Researcher: The target is Minor tail protein: MSTTVIRAIGELTPPPPEPVAVQIVEVHASRIELRAGDQTISVATLFSRGPSWVVDPSIPGVPPCPAFLVTNRSEAIDALTQVGHIYVAAKTGEIK

The starting nanobody, numbered sequentially like the target, is: EVQLVESGGGLVQAGGSLRLSCVASGITVETHLLAWYRQPPGNERDWVATIFRNVVGYADSVKGRFTVSRDNAKNTLYLQMNSLEPEDTATYYCWDQWNEIWGQGTLVTVSS

The predicted pose of the binder on its target:
């Protein structure tokens, strides 16, 4: 006897979208990446000998934004974190 | 495979000018972090200039005399060296930071 799936109509709230997961990964002492799984979303890298870092805030599939300098690694992480917020918002449909 | 090939070095009198070229393959000069380094005879490699996207930086010893630029259509990085001094004598290298690849170098000799 086969089981027929019965769909309840009307009232069901769709489950919330799965959270989009991003992480900041130290790929090298001089390079950190914002990643979604294995995909590199954005990068920051030590500029010259430091202590400055340069952040590329560009996201794949979006017109590139200018890169900019920050004064240290902590600020580079903060900048990539903000790029991550933008990426997550775009993936969940909150930003068009 | 990433490759960087420098050219344009030679013998030049103090006060003169040279333009070095670094032709890249396997990467795009427009989007990678690239640098010029130099190694004076018997010394370690010293940083000269770095370019990444719209951001450029220079060592204090070359500011105002050296200019880095690139030609994206030719996938080539340039170093324009003006007002050369004997202290600029070195082998000049192009470097791709992300792949950690060096070119073979091009020798610049500045005579007094």

Modeller: All structures and binding effects here are computed, and only experiments could confirm them.

Researcher: Binder R53, in CDR2, forms a salt bridge with target D56, lies against A67, and hydrogen-bonds to S58 and the C65 backbone. Binder G57 grazes target F47. Do R53Q and G57V together disrupt association?

Modeller: Yes, severely, in the prediction. No reliable binding pose emerges. Glutamine cannot form the salt bridge, though valine's added bulk could also contribute.

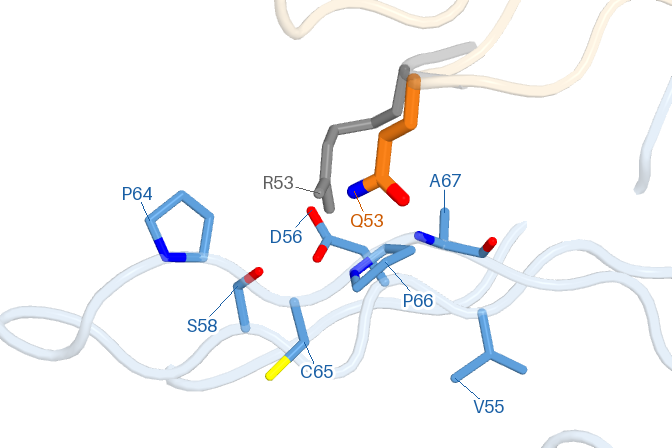
R53Q overlaid on the earlier pose near target D56, S58 and C65, with old side chains gray, new ones orange and target residues blue. Here and below, any dashes link polar atoms that lie close in one sampled model; the discussion ignores those that don't recur across predictions.

Researcher: Binder N54, also in CDR2, rests on target P66 and A67 and hydrogen-bonds to the A67 backbone. What would you expect from N54Q?

Modeller: Expect weaker binding, likely. The placement becomes uncertain, so contacts cannot explain why a slightly longer amide fares worse in this template.

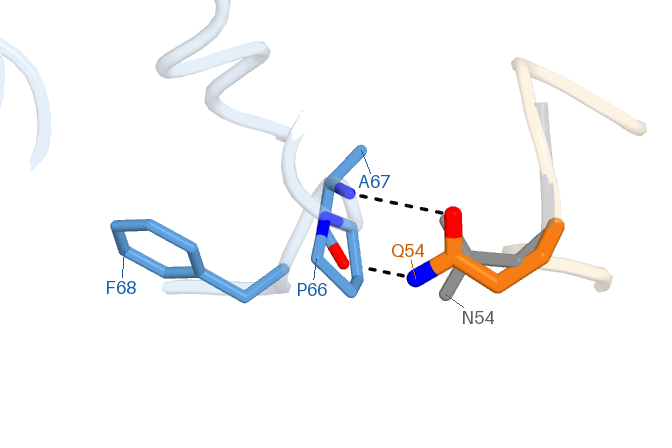
N54Q beside target P66, A67 and F68.

Researcher: Does R53F, replacing the binder's partner for target D56, compromise recognition?

Modeller: Yes, predicted recognition is badly compromised, with no dependable pose. This single mutation shows that arginine matters, probably because a phenyl ring supplies neither charge nor hydrogen bonds.

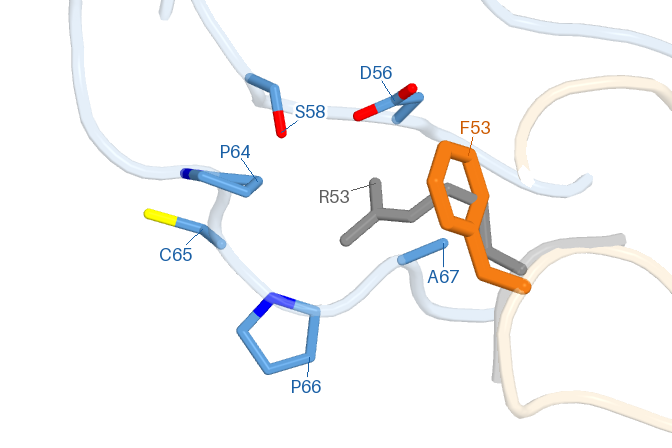
R53F overlaid on the earlier pose near target D56, S58 and A67.

Researcher: Binder L33, in CDR1, sits against target T45. Would L33N with R53Y raise or lower binding relative to the template?

Modeller: Lower it sharply, most likely. The complex has no convincing arrangement. Tyrosine can hydrogen-bond but lacks arginine's charge, and asparagine's effect cannot be separated out.

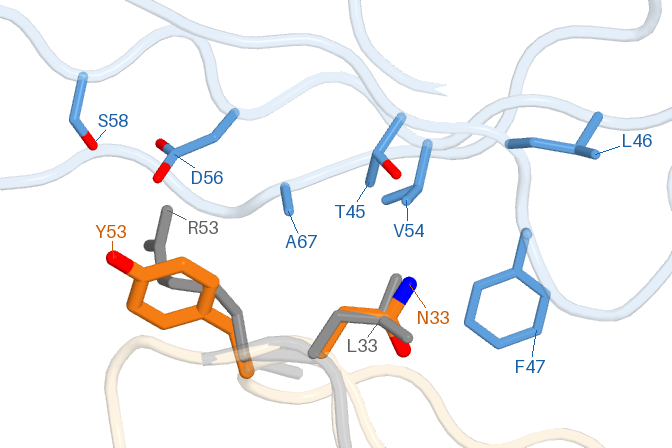
R53Y and L33N overlaid on the earlier pose near target T45, F47 and D56.

Researcher: Binder Q97, in CDR3, hydrogen-bonds to target T45 and the L46 backbone. Does Q97L disrupt association when paired with N54D, at the contact with target A67?

Modeller: Yes, predicted association suffers greatly, and no trustworthy pose remains. Leucine's side chain cannot hydrogen-bond, and aspartate introduces charge near a backbone contact. Either could be responsible.

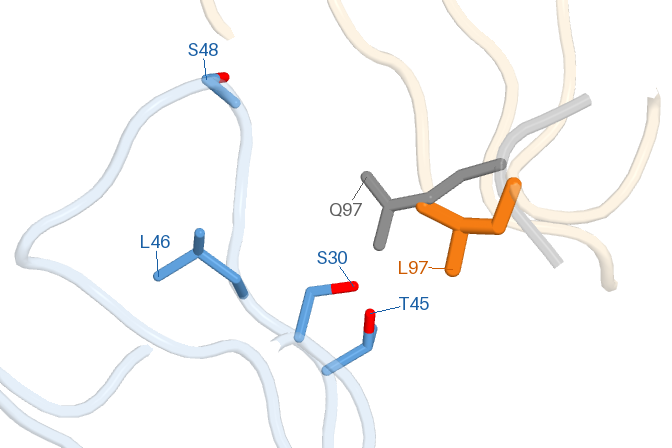
Q97L overlaid on the earlier pose near target T45 and L46.

Researcher: What would you expect from L33I and R53Q, at the contacts with target T45 and D56?

Modeller: Expect much weaker binding, with no settled pose. Isoleucine stays hydrophobic, so the lost charge is the likelier cause, although branching near the backbone could matter too.

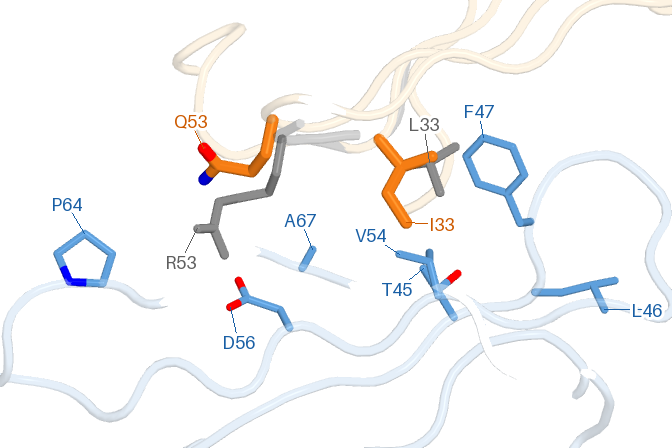
R53Q and L33I overlaid on the earlier pose near target T45 and D56.

Researcher: Binder H32, in CDR1, has no persistent target contact, while Q97 bonds to target T45 and L46. Do H32Y and Q97E compromise recognition?

Modeller: No, predicted recognition improves, and this mutant becomes the template. Y32 makes no lasting contact either, and E97 only brushes target H28 and S30. Binder F52 gains packing against target F47, but binder T50 loses its hydrogen bond to target S48, and binder W98 leaves target V43. These changes don't readily explain the gain, and neither mutation can be credited alone.

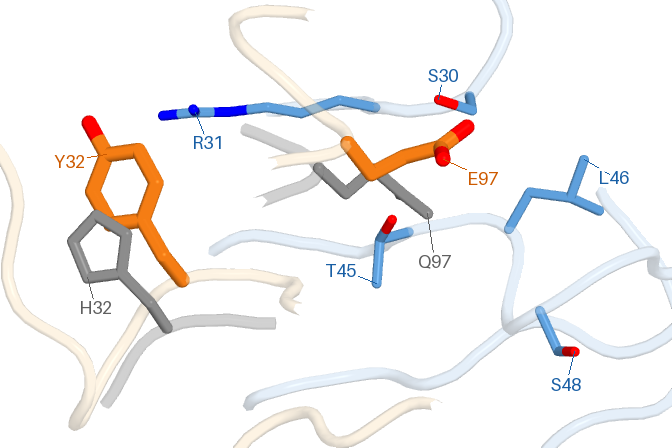
Q97E and H32Y, with target S30, R31, T45 and L46.

Researcher: Binder L33 now touches target T45 and F47, and N54 still bonds to the target's A67 backbone. Would L33F with N54M raise or lower binding?

Modeller: Lower it greatly, most likely. No credible pose is found. Phenylalanine may crowd leucine's site, while methionine gives up the hydrogen-bonding amide.

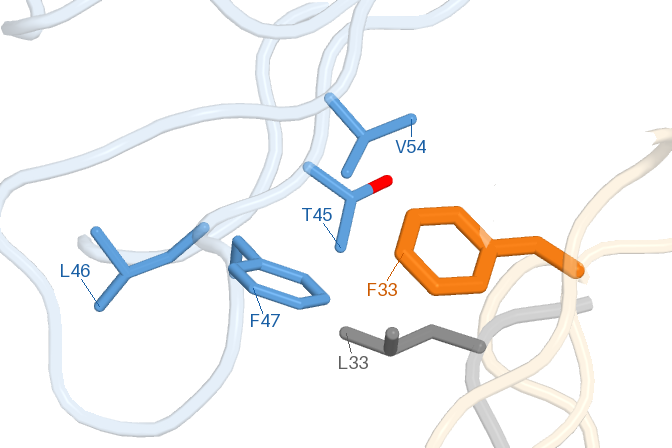
L33F beside target T45, L46, F47 and V54.

Researcher: Binder V55, in CDR2, nestles among target F47, V54, A67 and L69. Does V55W disrupt association?

Modeller: Yes, the predicted disruption is large, and the binder has no clear placement. Tryptophan is probably too big for the hydrophobic space valine fills.

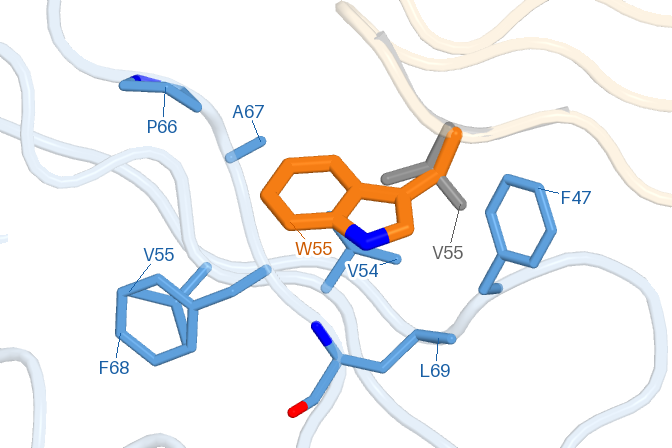
V55W overlaid on the earlier pose among target F47, V54, A67 and L69.

Researcher: Binder R53 still pairs with target D56, and E97 lightly touches target H28 and S30. What would you expect from R53P with E97L?

Modeller: Expect far weaker binding, without a reliable pose. Proline removes the salt bridge and may distort CDR2. Leucine's share is unknown.

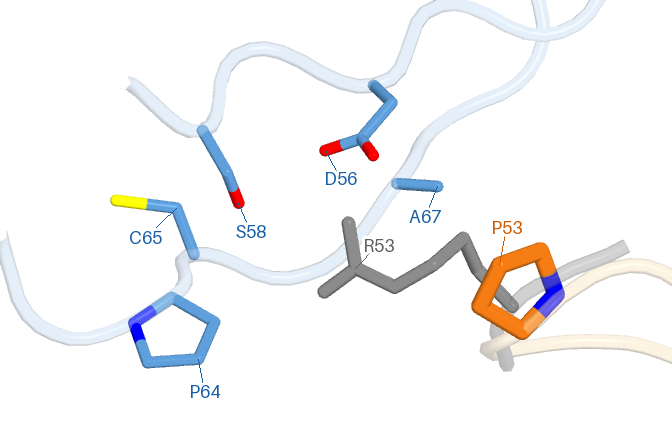
R53P overlaid on the earlier pose near target D56, S58 and C65.

Researcher: Binder F52, in CDR2, spans target T45, F47, V54 and D56. Does F52G compromise recognition?

Modeller: Yes, heavily, according to the prediction, which yields no firm pose. Removing the ring presumably leaves a gap in the middle of the interface, and glycine may also loosen the loop.

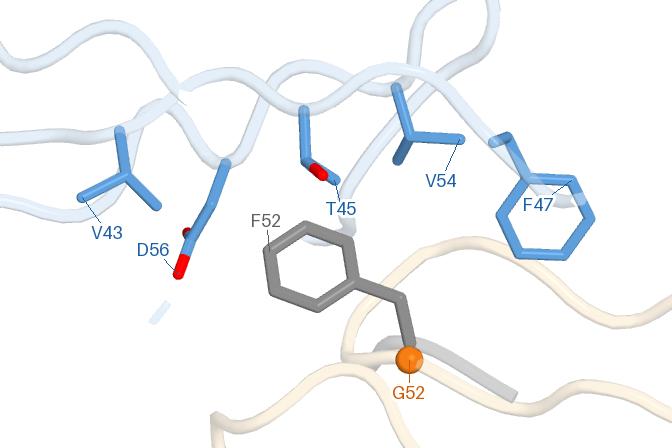
F52G overlaid on the earlier pose near target T45, F47, V54 and D56.

Researcher: Binder Y32 has no regular target contact, while V55 occupies the patch around target F47 and L69. Would Y32N with V55T raise or lower binding?

Modeller: Lower it considerably, most likely, and the pose is unresolved. Threonine resembles valine in shape but brings a hydroxyl into nonpolar surroundings. Losing tyrosine could matter indirectly too.

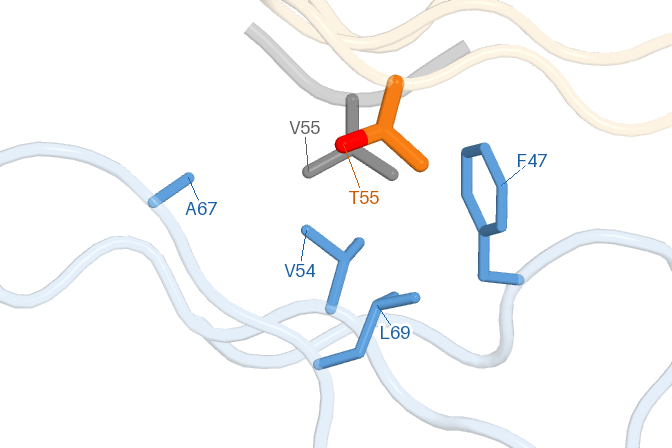
V55T among target F47, V54, A67 and L69.

Researcher: Does L33Y, where the binder meets target T45 and F47, disrupt association?

Modeller: Yes, association is predicted to be strongly disrupted, with no dependable placement. Here the mutation stands alone, suggesting that an aromatic ring fits this site poorly.

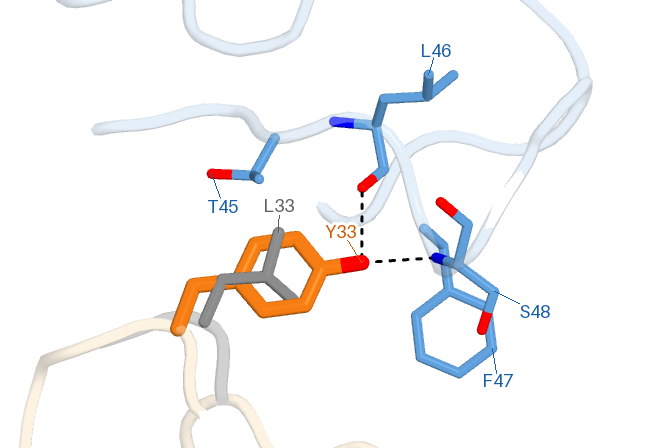
L33Y beside target T45, L46 and F47.

Researcher: Binder N54 contacts target P66 and A67, and binder V56 in CDR2 just grazes target F47. What would you expect from N54Q with V56T?

Modeller: Expect stronger binding, probably, so both carry forward into the template. Q54 keeps asparagine's packing and backbone hydrogen bond, and T56 still only grazes target F47. Elsewhere, binder E97 now rests against target S30 and hydrogen-bonds to it, which may help. N54Q alone fared worse in the starting design, so the gain could reflect V56T, the changed template or the combination.

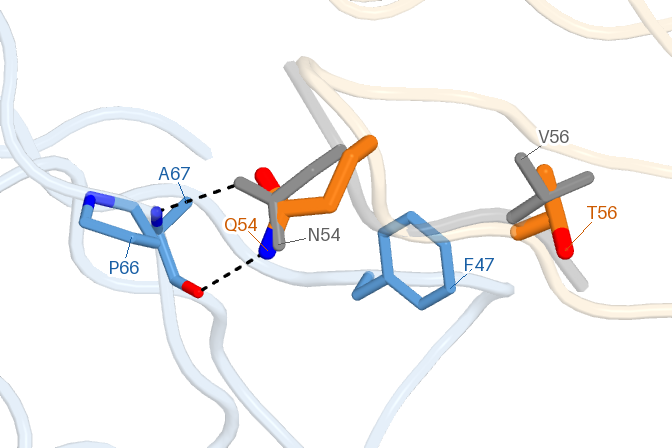
N54Q and V56T, with target F47, P66 and A67.

Researcher: Binder T50, at the start of CDR2, now only leans on target F47. Does T50D compromise recognition?

Modeller: No, predicted recognition improves greatly, making this the new template. D50 keeps the F47 contact, packs against target S48, and hydrogen-bonds to both its side chain and its backbone. A carboxylate can accept bonds from a hydroxyl and a backbone NH together, which probably anchors this target loop.

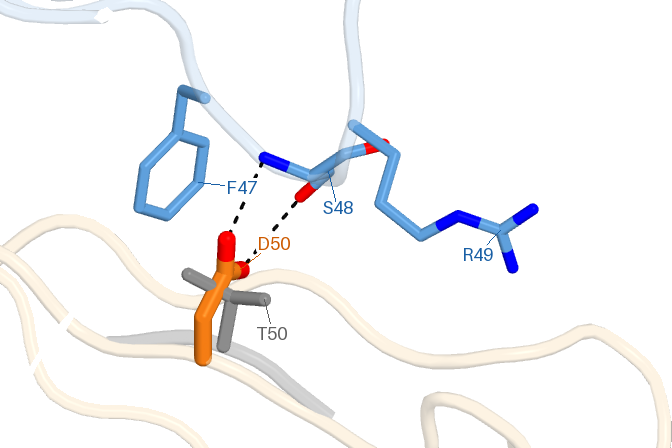
T50D beside target F47, S48 and R49.

Researcher: With binder D50 bonded to target S48, and Q54 to the target's A67 backbone, would D50T plus Q54N raise or lower binding?

Modeller: Lower it a great deal, most likely. T50 retains only the target F47 contact, whereas N54 preserves glutamine's contacts. That points to the lost S48 bonds as the main cost.

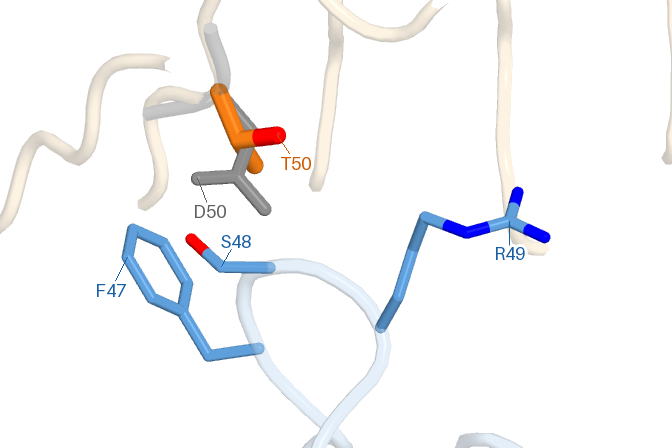
D50T beside target F47, S48 and R49.

Researcher: Binder R53 keeps its salt bridge to target D56 and its A67 contact, and V55 sits among target F47, V54, A67 and L69. Do R53E and V55T disrupt association?

Modeller: Yes, predicted association is much poorer, and the binder shifts. E53 merely skims target A67, and T55 retains only F47. Binder L33 moves from target T45 to V54, while binder F52 trades target V43 and T45 for A67 and F68. Repulsion from target D56 and a polar group in the hydrophobic patch may both contribute.

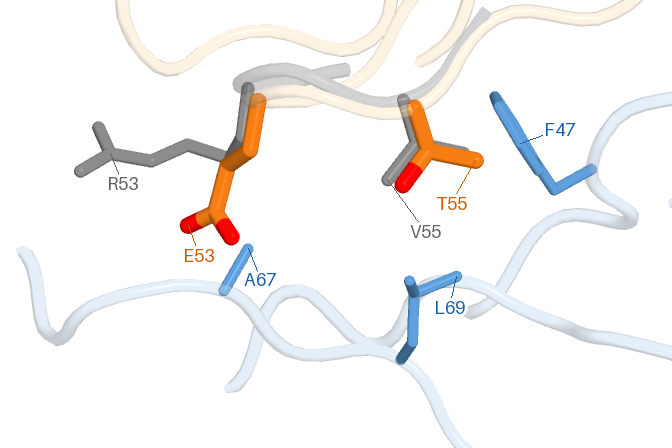
V55T and R53E, with the old binder overlaid on the new pose near target F47, A67 and L69.

Researcher: What would you expect from D50T with Q54D, changing the binder's contacts with target S48 and with P66 and A67?

Modeller: Expect substantially weaker binding. T50 again loses the S48 bonds. D54 still hydrogen-bonds to the target's A67 backbone but no longer packs against P66 or A67, and binder F52 loses target V43. Threonine at 50 could account for much of the drop, leaving aspartate's role unclear.

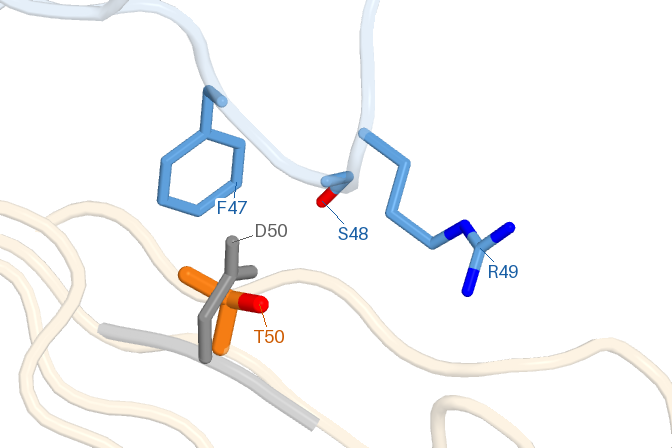
D50T next to target F47, S48 and R49.

Researcher: Binder D50 bonds to target S48, and G57 lightly touches target F47 and S48. Do D50N and G57R compromise recognition?

Modeller: Yes, predicted recognition deteriorates sharply, leaving no reliable pose. Neutral asparagine may hold S48 less well, or arginine may crowd the space glycine leaves open. This pair cannot distinguish those explanations.

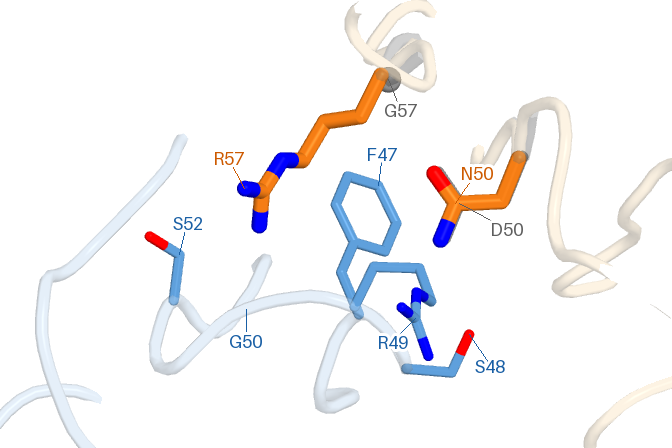
D50N and G57R near target F47, S48 and R49.

Researcher: Which design comes out best overall?

Modeller: The template carrying H32Y, T50D, N54Q, V56T and Q97E. It is predicted to bind far better than the start, with a confidently modelled interface: EVQLVESGGGLVQAGGSLRLSCVASGITVETYLLAWYRQPPGNERDWVADIFRQVTGYADSVKGRFTVSRDNAKNTLYLQMNSLEPEDTATYYCWDEWNEIWGQGTLVTVSS

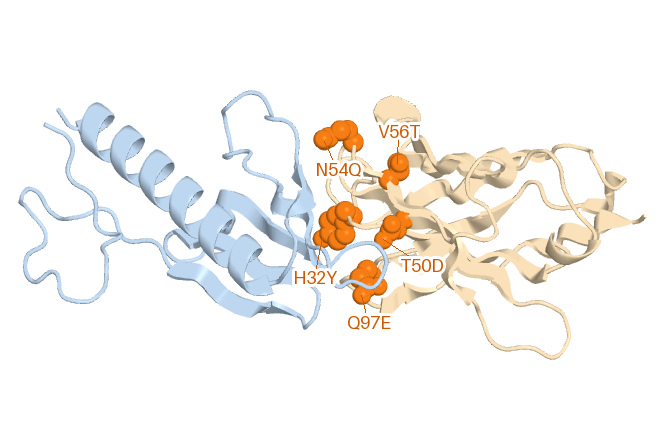
The whole final complex, with the target pale blue, the binder pale orange and side chains that differ from the start as orange spheres.

Researcher: What does this target want from a binder?

Modeller: The predictions favor an interface centred on CDR2: aspartate at binder position 50 to hydrogen-bond with target S48, and arginine at 53 to pair with target D56. Around target F47, they favor phenylalanine at 52, compact hydrophobic valine at 55 and leucine at 33. An amide at 54 suits the target's P66 and A67, though glutamine's advantage over asparagine is unproven.

Supporting contacts come from binder framework W47 on target S48 and R49, and from CDR3, where E97 meets target S30, W98 meets R31 and T45, and E100 meets H28. Their individual contributions are not isolated.

The predictions argue against removing the charge at binder 53, the carboxylate at 50 or the ring at 52, and against large rings at 33 or 55. Threonine at 55, leucine at 97 and replacements for G57 also look unfavorable, but that evidence comes only from paired mutations.